Mutations in an antibody Fv designed against a PIN domain nuclease

The target is a PIN domain nuclease from Cytophagales, possibly one domain of a larger protein: MRFLLDTHTILWYFDEIGNLSEKTHEIIAKNEEECFVSIISLYEMAIKVNIKKLQLKNSIDEYKNGLIENGFTIIPIEIHHLKYYTHLPQNPTHKDPFDRLIISTAVVEGLKIISKDEKFNLYPDIVETVW

The starting Fv, with heavy and light chains each numbered sequentially, is: VH: QVQLVQSGAEVKKPGASVKVSCKASGYSLRLSRISWVRQAPGQGLEWMGVIHPSSYAYYAQKLQGRVTMTTDTSTSTAYMELRSLRSDDTAVYYCARRYGRYLDVWGQGTTVTVSS VL: DIQMTQSPSSLSASVGDRVTITCRASEDTVGGSSWYQQKPGKAPKLLIYAAKTLETGVPSRFSGSGSGTDFTLTISSLQPEDFATYYCQQPSYPLTFGQGTKLEIK

Structure prediction before any mutation:
Amino acid sequence: MRFLLDTHTILWYFDEIGNLSEKTHEIIAKNEEECFVSIISLYEMAIKVNIKKLQLKNSIDEYKNGLIENGFTIIPIEIHHLKYYTHLPQNPTHKDPFDRLIISTAVVEGLKIISKDEKFNLYPDIVETVW
Amino acid sequence: QVQLVQSGAEVKKPGASVKVSCKASGYSLRLSRISWVRQAPGQGLEWMGVIHPSSYAYYAQKLQGRVTMTTDTSTSTAYMELRSLRSDDTAVYYCARRYGRYLDVWGQGTTVTVSS
Amino acid sequence: DIQMTQSPSSLSASVGDRVTITCRASEDTVGGSSWYQQKPGKAPKLLIYAAKTLETGVPSRFSGSGSGTDFTLTISSLQPEDFATYYCQQPSYPLTFGQGTKLEIK
């Protein structure tokens, strides 16, 4: 089974040991080479640092290198991700473009999303989430 | 240069515990995974487990309940503790960095002898 | 768990010989076998990863091949420093090694 981590899951995996569920720890530890990260998550980190809504313990480069060293694959944004995004149903309670692109990426790449964010559950027939 | 340097040889009695250290230099242990592998005299390599950056350890089933793997990022040191030692735990114990899917840098090994 | 069966268990050869060592996994592997060299009293040393990629500094006389379940390490012209024990390893948790192949001077 192949997994896509959201931005918070990445940061918790590296920096905040107590914020991952025991199940999520086990999934990631046993399946690191089948765990994926979208480049959009690193972009989200960069934005939040720039607007002073996030302080990172490491640089963006260090997180990228740590992901690679830990066997994760970083997926670039591809046209077919964007194409699917144009058909993603609108949801009045979920408008975050980062999350919606993560959903589109997960669908196109055949990935389950590892996230604590319950808003991904608003897409039950489209993507599966695990926590 | 990336290096892993392990603590010295240990002689233990059955029922005791041993804690082996593995000091990393030349790279950051903070975002790294360390595996532990042992080798009984004249035998092959046996994987014992791995410690991840989130301090999550995954152990070989045979050792579950007797082994603890930890890291101290402030001293750049990984530890493996094996409890309730038996004579068949006599081995050389290695730490190794898991980079991607392979073990690219190994410590020099720590001989642990368990004798009554 | 994936078992790695390595063949032969020991081998005698002369300097200059071509040597082949095989590993078979009990189920398909993701990413392919790694290969390690170990000399007496020393830690293992990574030679090959991802079935066929040479680690930096490894002489070109070493090569790896295979996919799925069957993997091969080849030494094209054996040198005196190549007499050692060789291990294959599959990359999924729990990590497992072949039982080793001891390569001895004839």

All structures and outcomes here reflect how a computational model sees the interface, and none comes from an experiment.

The first mutant combines heavy Ser32Lys in CDR-H1 with heavy Tyr99Arg in CDR-H3. Both original residues meet Glu69 on a target helix, the serine through a hydrogen bond and the tyrosine by lying against it. The pair underperforms the starting design in silico. Heavy Lys32 forms a salt bridge with Glu69, but heavy Arg99 only grazes it, and heavy Leu31 and Pro53 lose contact with target Gly66 and Tyr13, respectively. The added charge may not repay the lost packing, although the two mutations cannot be judged separately. The starting design remains the baseline.

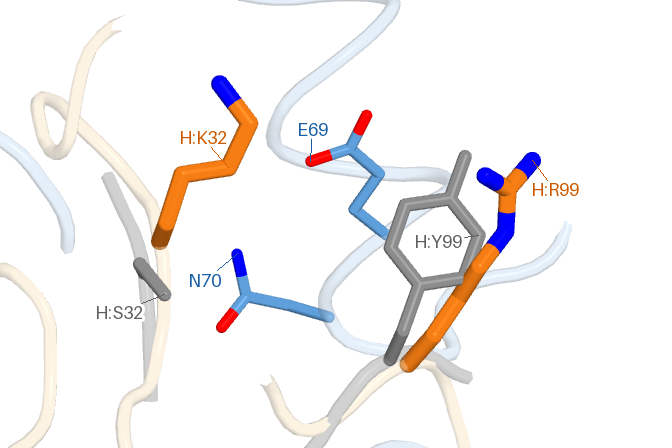
Heavy Ser32Lys and Tyr99Arg are shown near target Glu69 and Asn70, with old side chains in gray, new ones in orange and target residues in blue. In every panel, a dashed line is a polar contact in that particular model; some don't hold up in repeat predictions, and the text doesn't count them.

Heavy Tyr56Gly changes a CDR-H2 residue whose ring rests against His25 and Ala29, a turn apart on a target helix. Computed binding goes down sharply, and the mutation is dropped. The mutant cannot be placed on the target with confidence, so its contacts are unknown. Glycine probably costs the loop both a broad packing surface and some backbone rigidity.

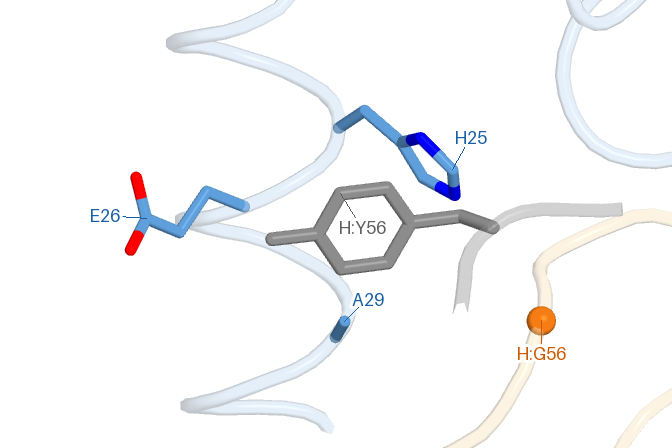
Heavy Tyr56Gly is shown with target His25, Glu26 and Ala29.

The next mutant pairs heavy Tyr58Ser in CDR-H2 with heavy Gly100Leu in CDR-H3. The tyrosine lies against target Lys30, while the glycine makes a backbone-to-backbone hydrogen bond with target Glu69. Together the mutations are predicted to diminish binding, and neither is kept. Heavy Leu100 preserves the backbone bond, but heavy Ser58 leaves Lys30 and only brushes target Ala29, and heavy Leu31 loses target Gly66. Reduced packing or a poorly accommodated leucine could each be responsible.

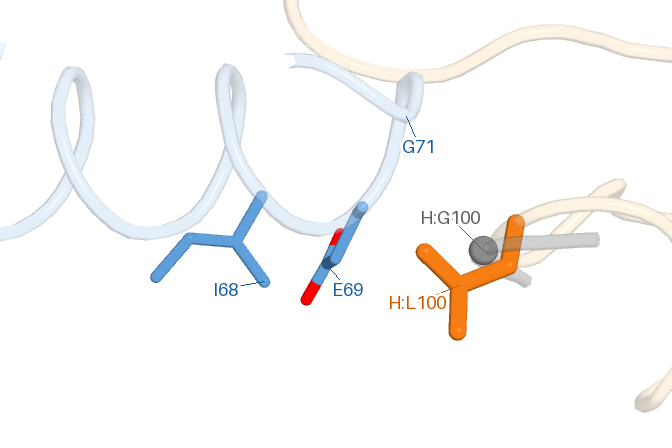
Heavy Gly100Leu is shown with target Ile68, Glu69 and Gly71.

Light Ser92Val alters a CDR-L3 residue that has no consistent contact with the target. In silico, the mutant is level with the baseline, which stays in place. The valine finds no lasting partner either, which probably explains the tolerance. A hydrogen bond between heavy His52 and target Tyr13 disappears at no evident cost.

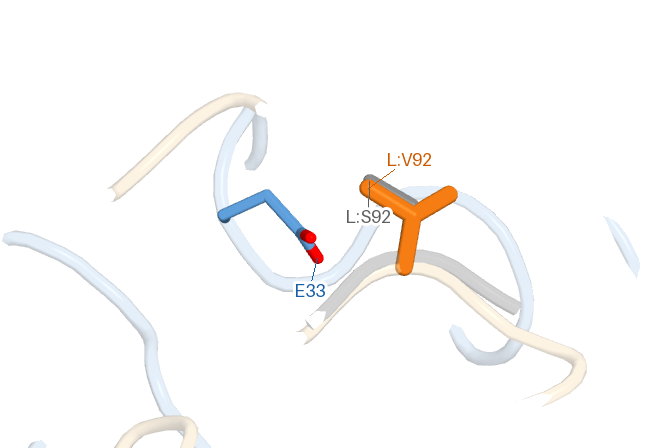
Light Ser92Val is shown with target Glu33.

Heavy Arg33His replaces a CDR-H1 arginine that lies against target Glu32 and Asn70, forms a salt bridge with Glu32, and donates hydrogen bonds to the backbone of Glu69 and Asn70. The mutant underperforms by a wide margin in silico and is set aside. No reliable binding arrangement emerges for it. Histidine is shorter and mostly uncharged at neutral pH, so it probably cannot link the acidic target loop to the neighboring helix as arginine does.

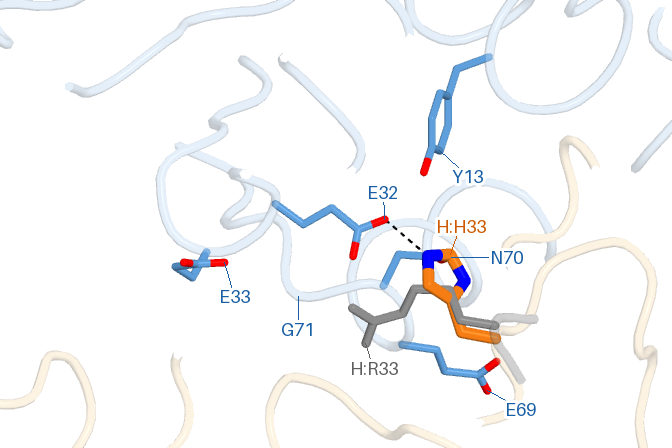
Heavy Arg33His is shown with target Tyr13, Glu32, Glu33, Glu69, Asn70 and Gly71.

In CDR-H2, heavy Ser55Arg lengthens a side chain that makes no regular contact with the target. The mutation is predicted to boost binding, and this mutant becomes the baseline. The arginine has no stable partner in this structure either, so direct contacts do not explain the gain. Longer-range attraction to the largely acidic binding site is one possibility.

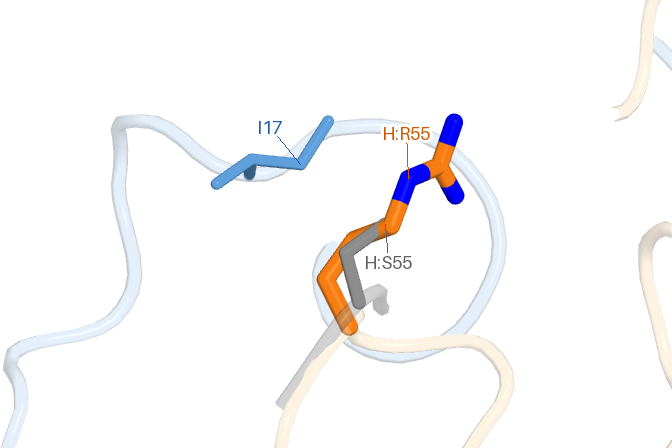
Heavy Ser55Arg is shown with target Ile17.

Heavy Arg33Thr returns to the arginine that joins target Glu32 to the backbone of Glu69 and Asn70. Computed binding falls far below that of the baseline, and the arginine is retained. Threonine makes a hydrogen bond to Asn70 but has no salt bridge with Glu32, and neighboring heavy Ser32 loses its hydrogen bond to Glu69. Taken with the histidine mutant, this suggests that polarity alone is insufficient here, and that the position needs arginine's reach and charged, hydrogen-bonding tip.

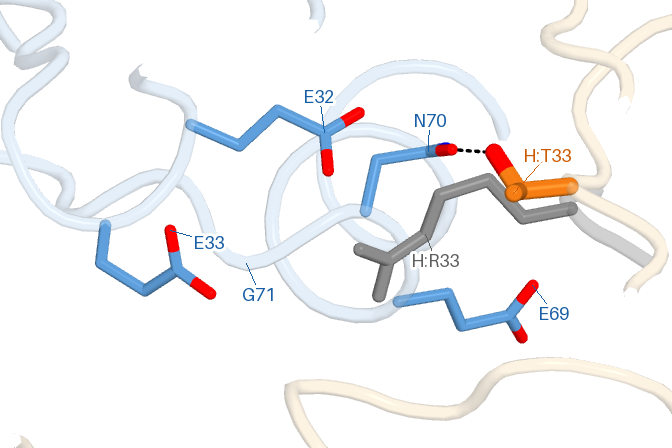
Heavy Arg33Thr is shown with target Glu32, Glu33, Glu69, Asn70 and Gly71.

At the base of CDR-H3, heavy Arg97Asn changes a residue in only marginal contact with target Glu69. This mutant underperforms the baseline in silico and is not carried forward. The asparagine does not engage the target, although heavy Arg55 now lies against target Ile17. The arginine at heavy position 97 may contribute through its charge near Glu69 or by supporting the shape of CDR-H3, neither of which requires close contact with the target.

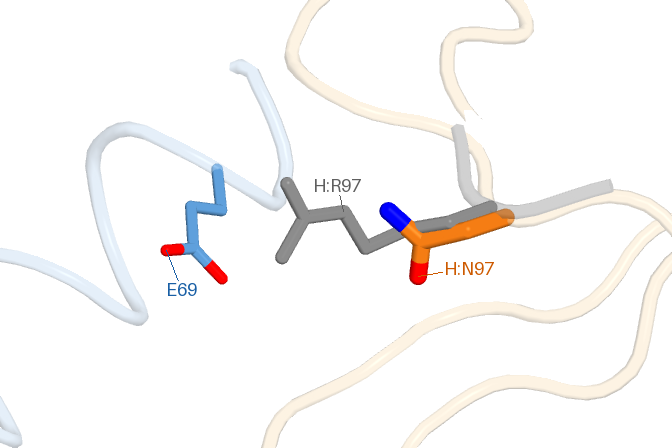
Heavy Arg97Asn is shown with target Glu69.

Heavy Gly100Gln adds a side chain at the CDR-H3 position whose backbone bonds to that of target Glu69. Computed binding goes up, and the glutamine joins heavy Arg55 in the baseline. The backbone bond persists and no new contact appears, leaving the cause uncertain. A residue less flexible than glycine might steady the loop. Leucine could do the same, but it appears only alongside heavy Tyr58Ser, so its own effect is unknown.

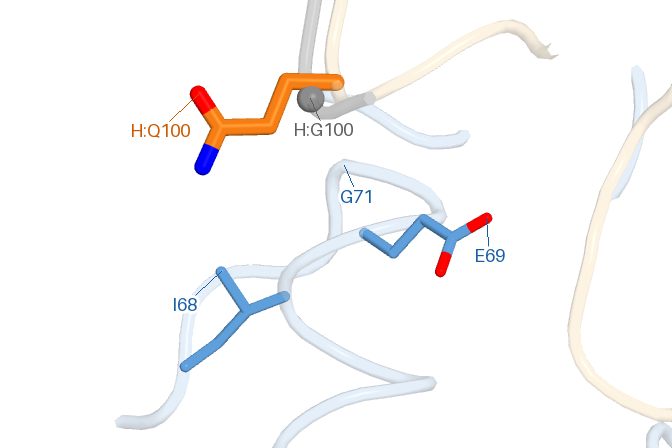
Heavy Gly100Gln is shown with target Ile68, Glu69 and Gly71.

Heavy Ser28Leu in CDR-H1 is then combined with heavy Arg101Lys in CDR-H3. The serine has no persistent target contact, whereas in the current baseline the arginine lies against target Glu33 and forms a salt bridge with it. The double mutant outperforms the baseline in silico, and both mutations are kept. Heavy Leu28 settles against target Glu62, and heavy Lys101 stays against Glu33 without the salt bridge. Elsewhere, heavy Arg30 gains a hydrogen bond to target Asn58, heavy Leu31 reaches target Tyr63, and light Tyr93 meets target Glu32. Closer packing of CDR-H1 along the helix bearing Glu62 is a plausible reason, but neither mutation is tested alone.

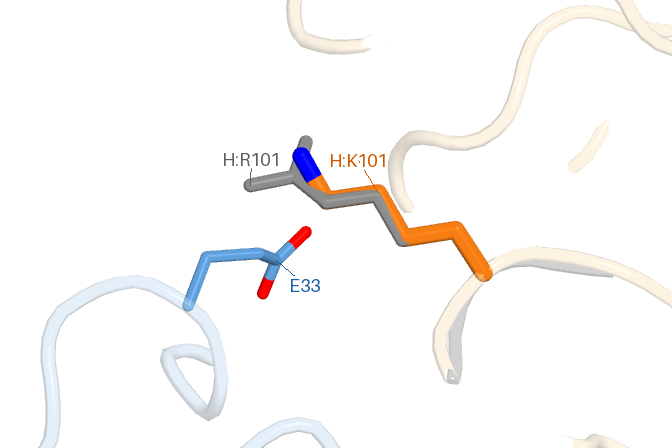
Heavy Arg101Lys is shown with target Glu33.

Heavy Ala57Thr falls between two CDR-H2 tyrosines, at a position without sustained target contact. Predicted binding is essentially unchanged, and the alanine stays. The threonine likewise remains clear of the target, so its extra bulk and hydroxyl group probably have little to act on. An added contact between heavy Leu28 and target Asn58 brings no apparent benefit.

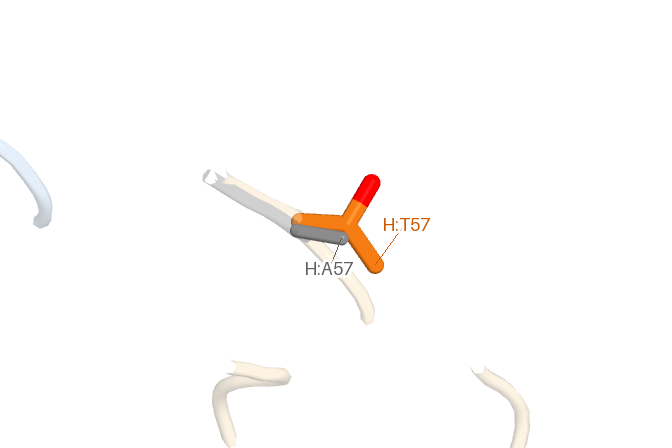
Heavy Ala57Thr is shown, with no target residue close enough to be drawn.

Heavy His52Arg replaces a CDR-H2 histidine that sits against target Ala29 and hydrogen bonds to both the Ala29 backbone and target Glu32. The mutation is predicted to diminish binding, so the baseline stands. The arginine keeps the Ala29 packing and forms a salt bridge with Glu32. However, heavy Pro53 pulls away from target Tyr13 and Asn70, and heavy Ser54 loses its backbone bond to Tyr13. New contacts from heavy Arg30 to target Tyr63 and from heavy Ser54 to target Ile17 do not compensate. The longer side chain probably displaces the loop, in order to pair with a glutamate that heavy Arg33 already engages.

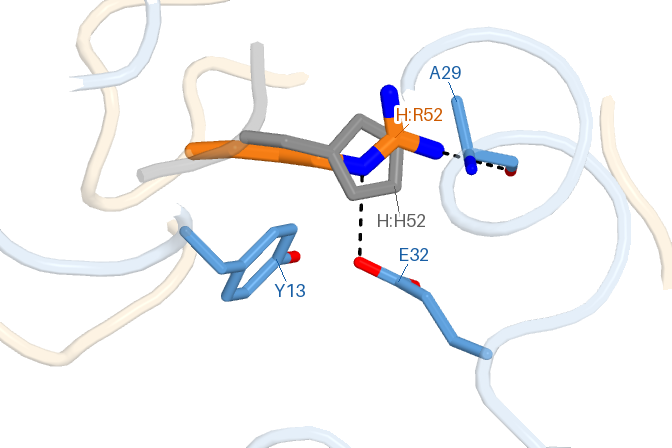
Heavy His52Arg is shown with target Tyr13, Ala29 and Glu32.

Heavy Tyr58Thr revisits the CDR-H2 tyrosine that leans on target Lys30. The mutant performs about as well as the baseline in silico and is not adopted. Threonine only skims target Ala29, and heavy His52 loses its bond to the Ala29 backbone. The ring's contact with Lys30 thus seems dispensable in this background, which cautions against blaming the earlier heavy Tyr58Ser and Gly100Leu result on loss of the ring alone.

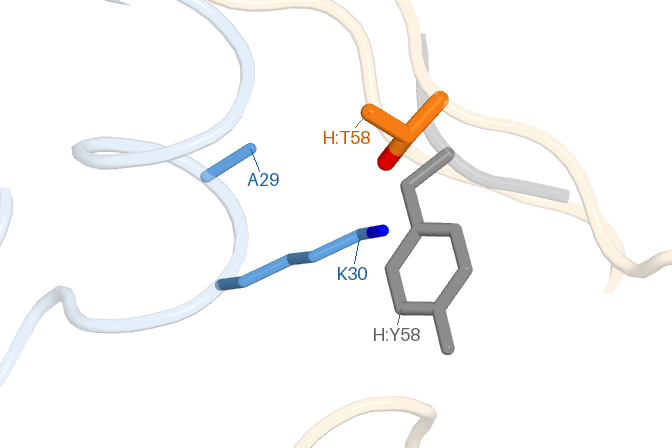
Heavy Tyr58Thr is shown with target Ala29 and Lys30.

In CDR-L1, light Val30Gly removes a side chain that does not regularly meet the target. Computed binding holds steady, and the baseline keeps its valine. The glycine also stays out of contact, consistent with this position lying outside the interface.

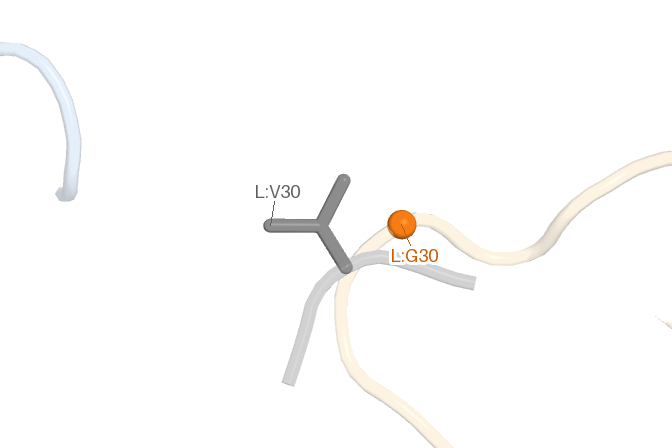
Light Val30Gly is shown, with no target residue near enough to be drawn.

Light Tyr93Phe removes the hydroxyl group from a CDR-L3 tyrosine that lies against target Glu32 and hydrogen bonds to it. The mutation has little effect on predicted binding and is not retained. The phenylalanine rests against target Lys30 instead. Heavy His52 loses its bonds to target Ala29 and Glu32, and heavy Arg33 loses its packing against Glu32 but gains a bond to the target Asn70 backbone. Heavy Arg30 and Leu31 pick up target Tyr63 and Asn58, respectively. These gains and losses may roughly cancel.

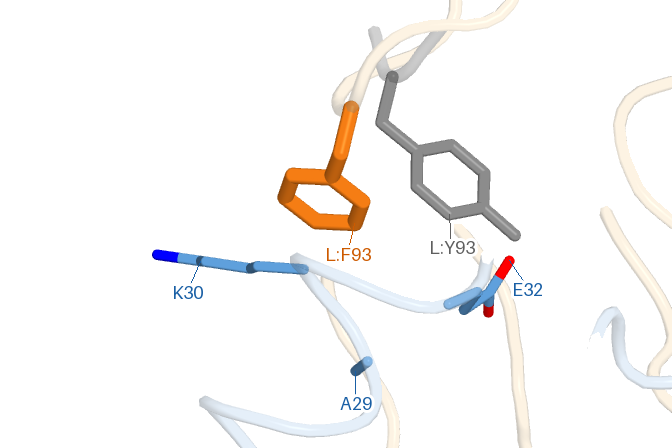
Light Tyr93Phe is shown with target Ala29, Lys30 and Glu32.

The best design overall carries heavy Ser28Leu, Ser55Arg, Gly100Gln and Arg101Lys, with the light chain unchanged. It far outperforms the starting design in silico, and its interface is predicted with confidence. Its sequence is: VH: QVQLVQSGAEVKKPGASVKVSCKASGYLLRLSRISWVRQAPGQGLEWMGVIHPSRYAYYAQKLQGRVTMTTDTSTSTAYMELRSLRSDDTAVYYCARRYQKYLDVWGQGTTVTVSS VL: DIQMTQSPSSLSASVGDRVTITCRASEDTVGGSSWYQQKPGKAPKLLIYAAKTLETGVPSRFSGSGSGTDFTLTISSLQPEDFATYYCQQPSYPLTFGQGTKLEIK

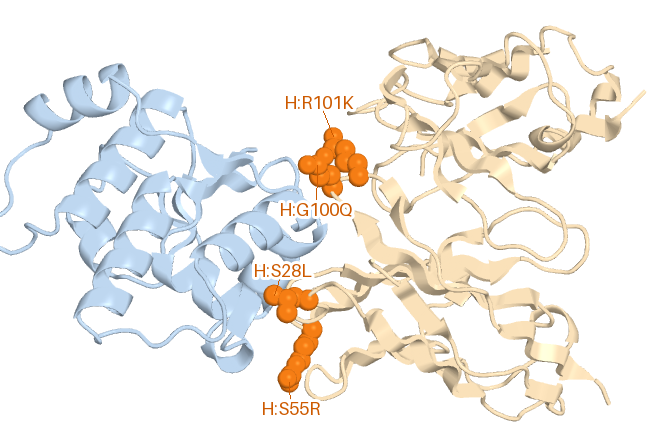
The whole final complex is shown with the target in pale blue, the binder in pale orange and the side chains that differ from the start as orange spheres.

Against this target, the predictions favor an interface carried mainly by the heavy chain. The clearest preferences are for arginine at heavy position 33, spanning target Glu32 and the backbone around Glu69, and a broad side chain such as tyrosine at heavy position 56, covering target His25, Glu26 and Ala29. Compact histidine is favored over arginine at heavy position 52, probably because it lets heavy Pro53 and Ser54 stay against target Tyr13. Around target Glu69, the favored arrangement has heavy Ser32 donating a hydrogen bond, heavy Tyr99 providing packing, heavy Arg97 nearby and heavy Gln100 bonding through its backbone.

The best design also places heavy Leu31 against target Phe14, Glu62 and Tyr63, heavy Arg30 by target Asp15 and Asn58, and heavy Arg55 against target Ile17, although heavy positions 30 and 31 are never varied. Heavy Leu28 at target Glu62 and heavy Lys101 at target Glu33 are supported only as a pair. Heavy positions 57 and 58 and light positions 30, 92 and 93 each tolerate the single mutation tested. The predictions argue against shortening heavy Arg33 or Arg97, stripping away heavy Tyr56, or gaining a salt bridge at the expense of existing packing, even on this acidic surface.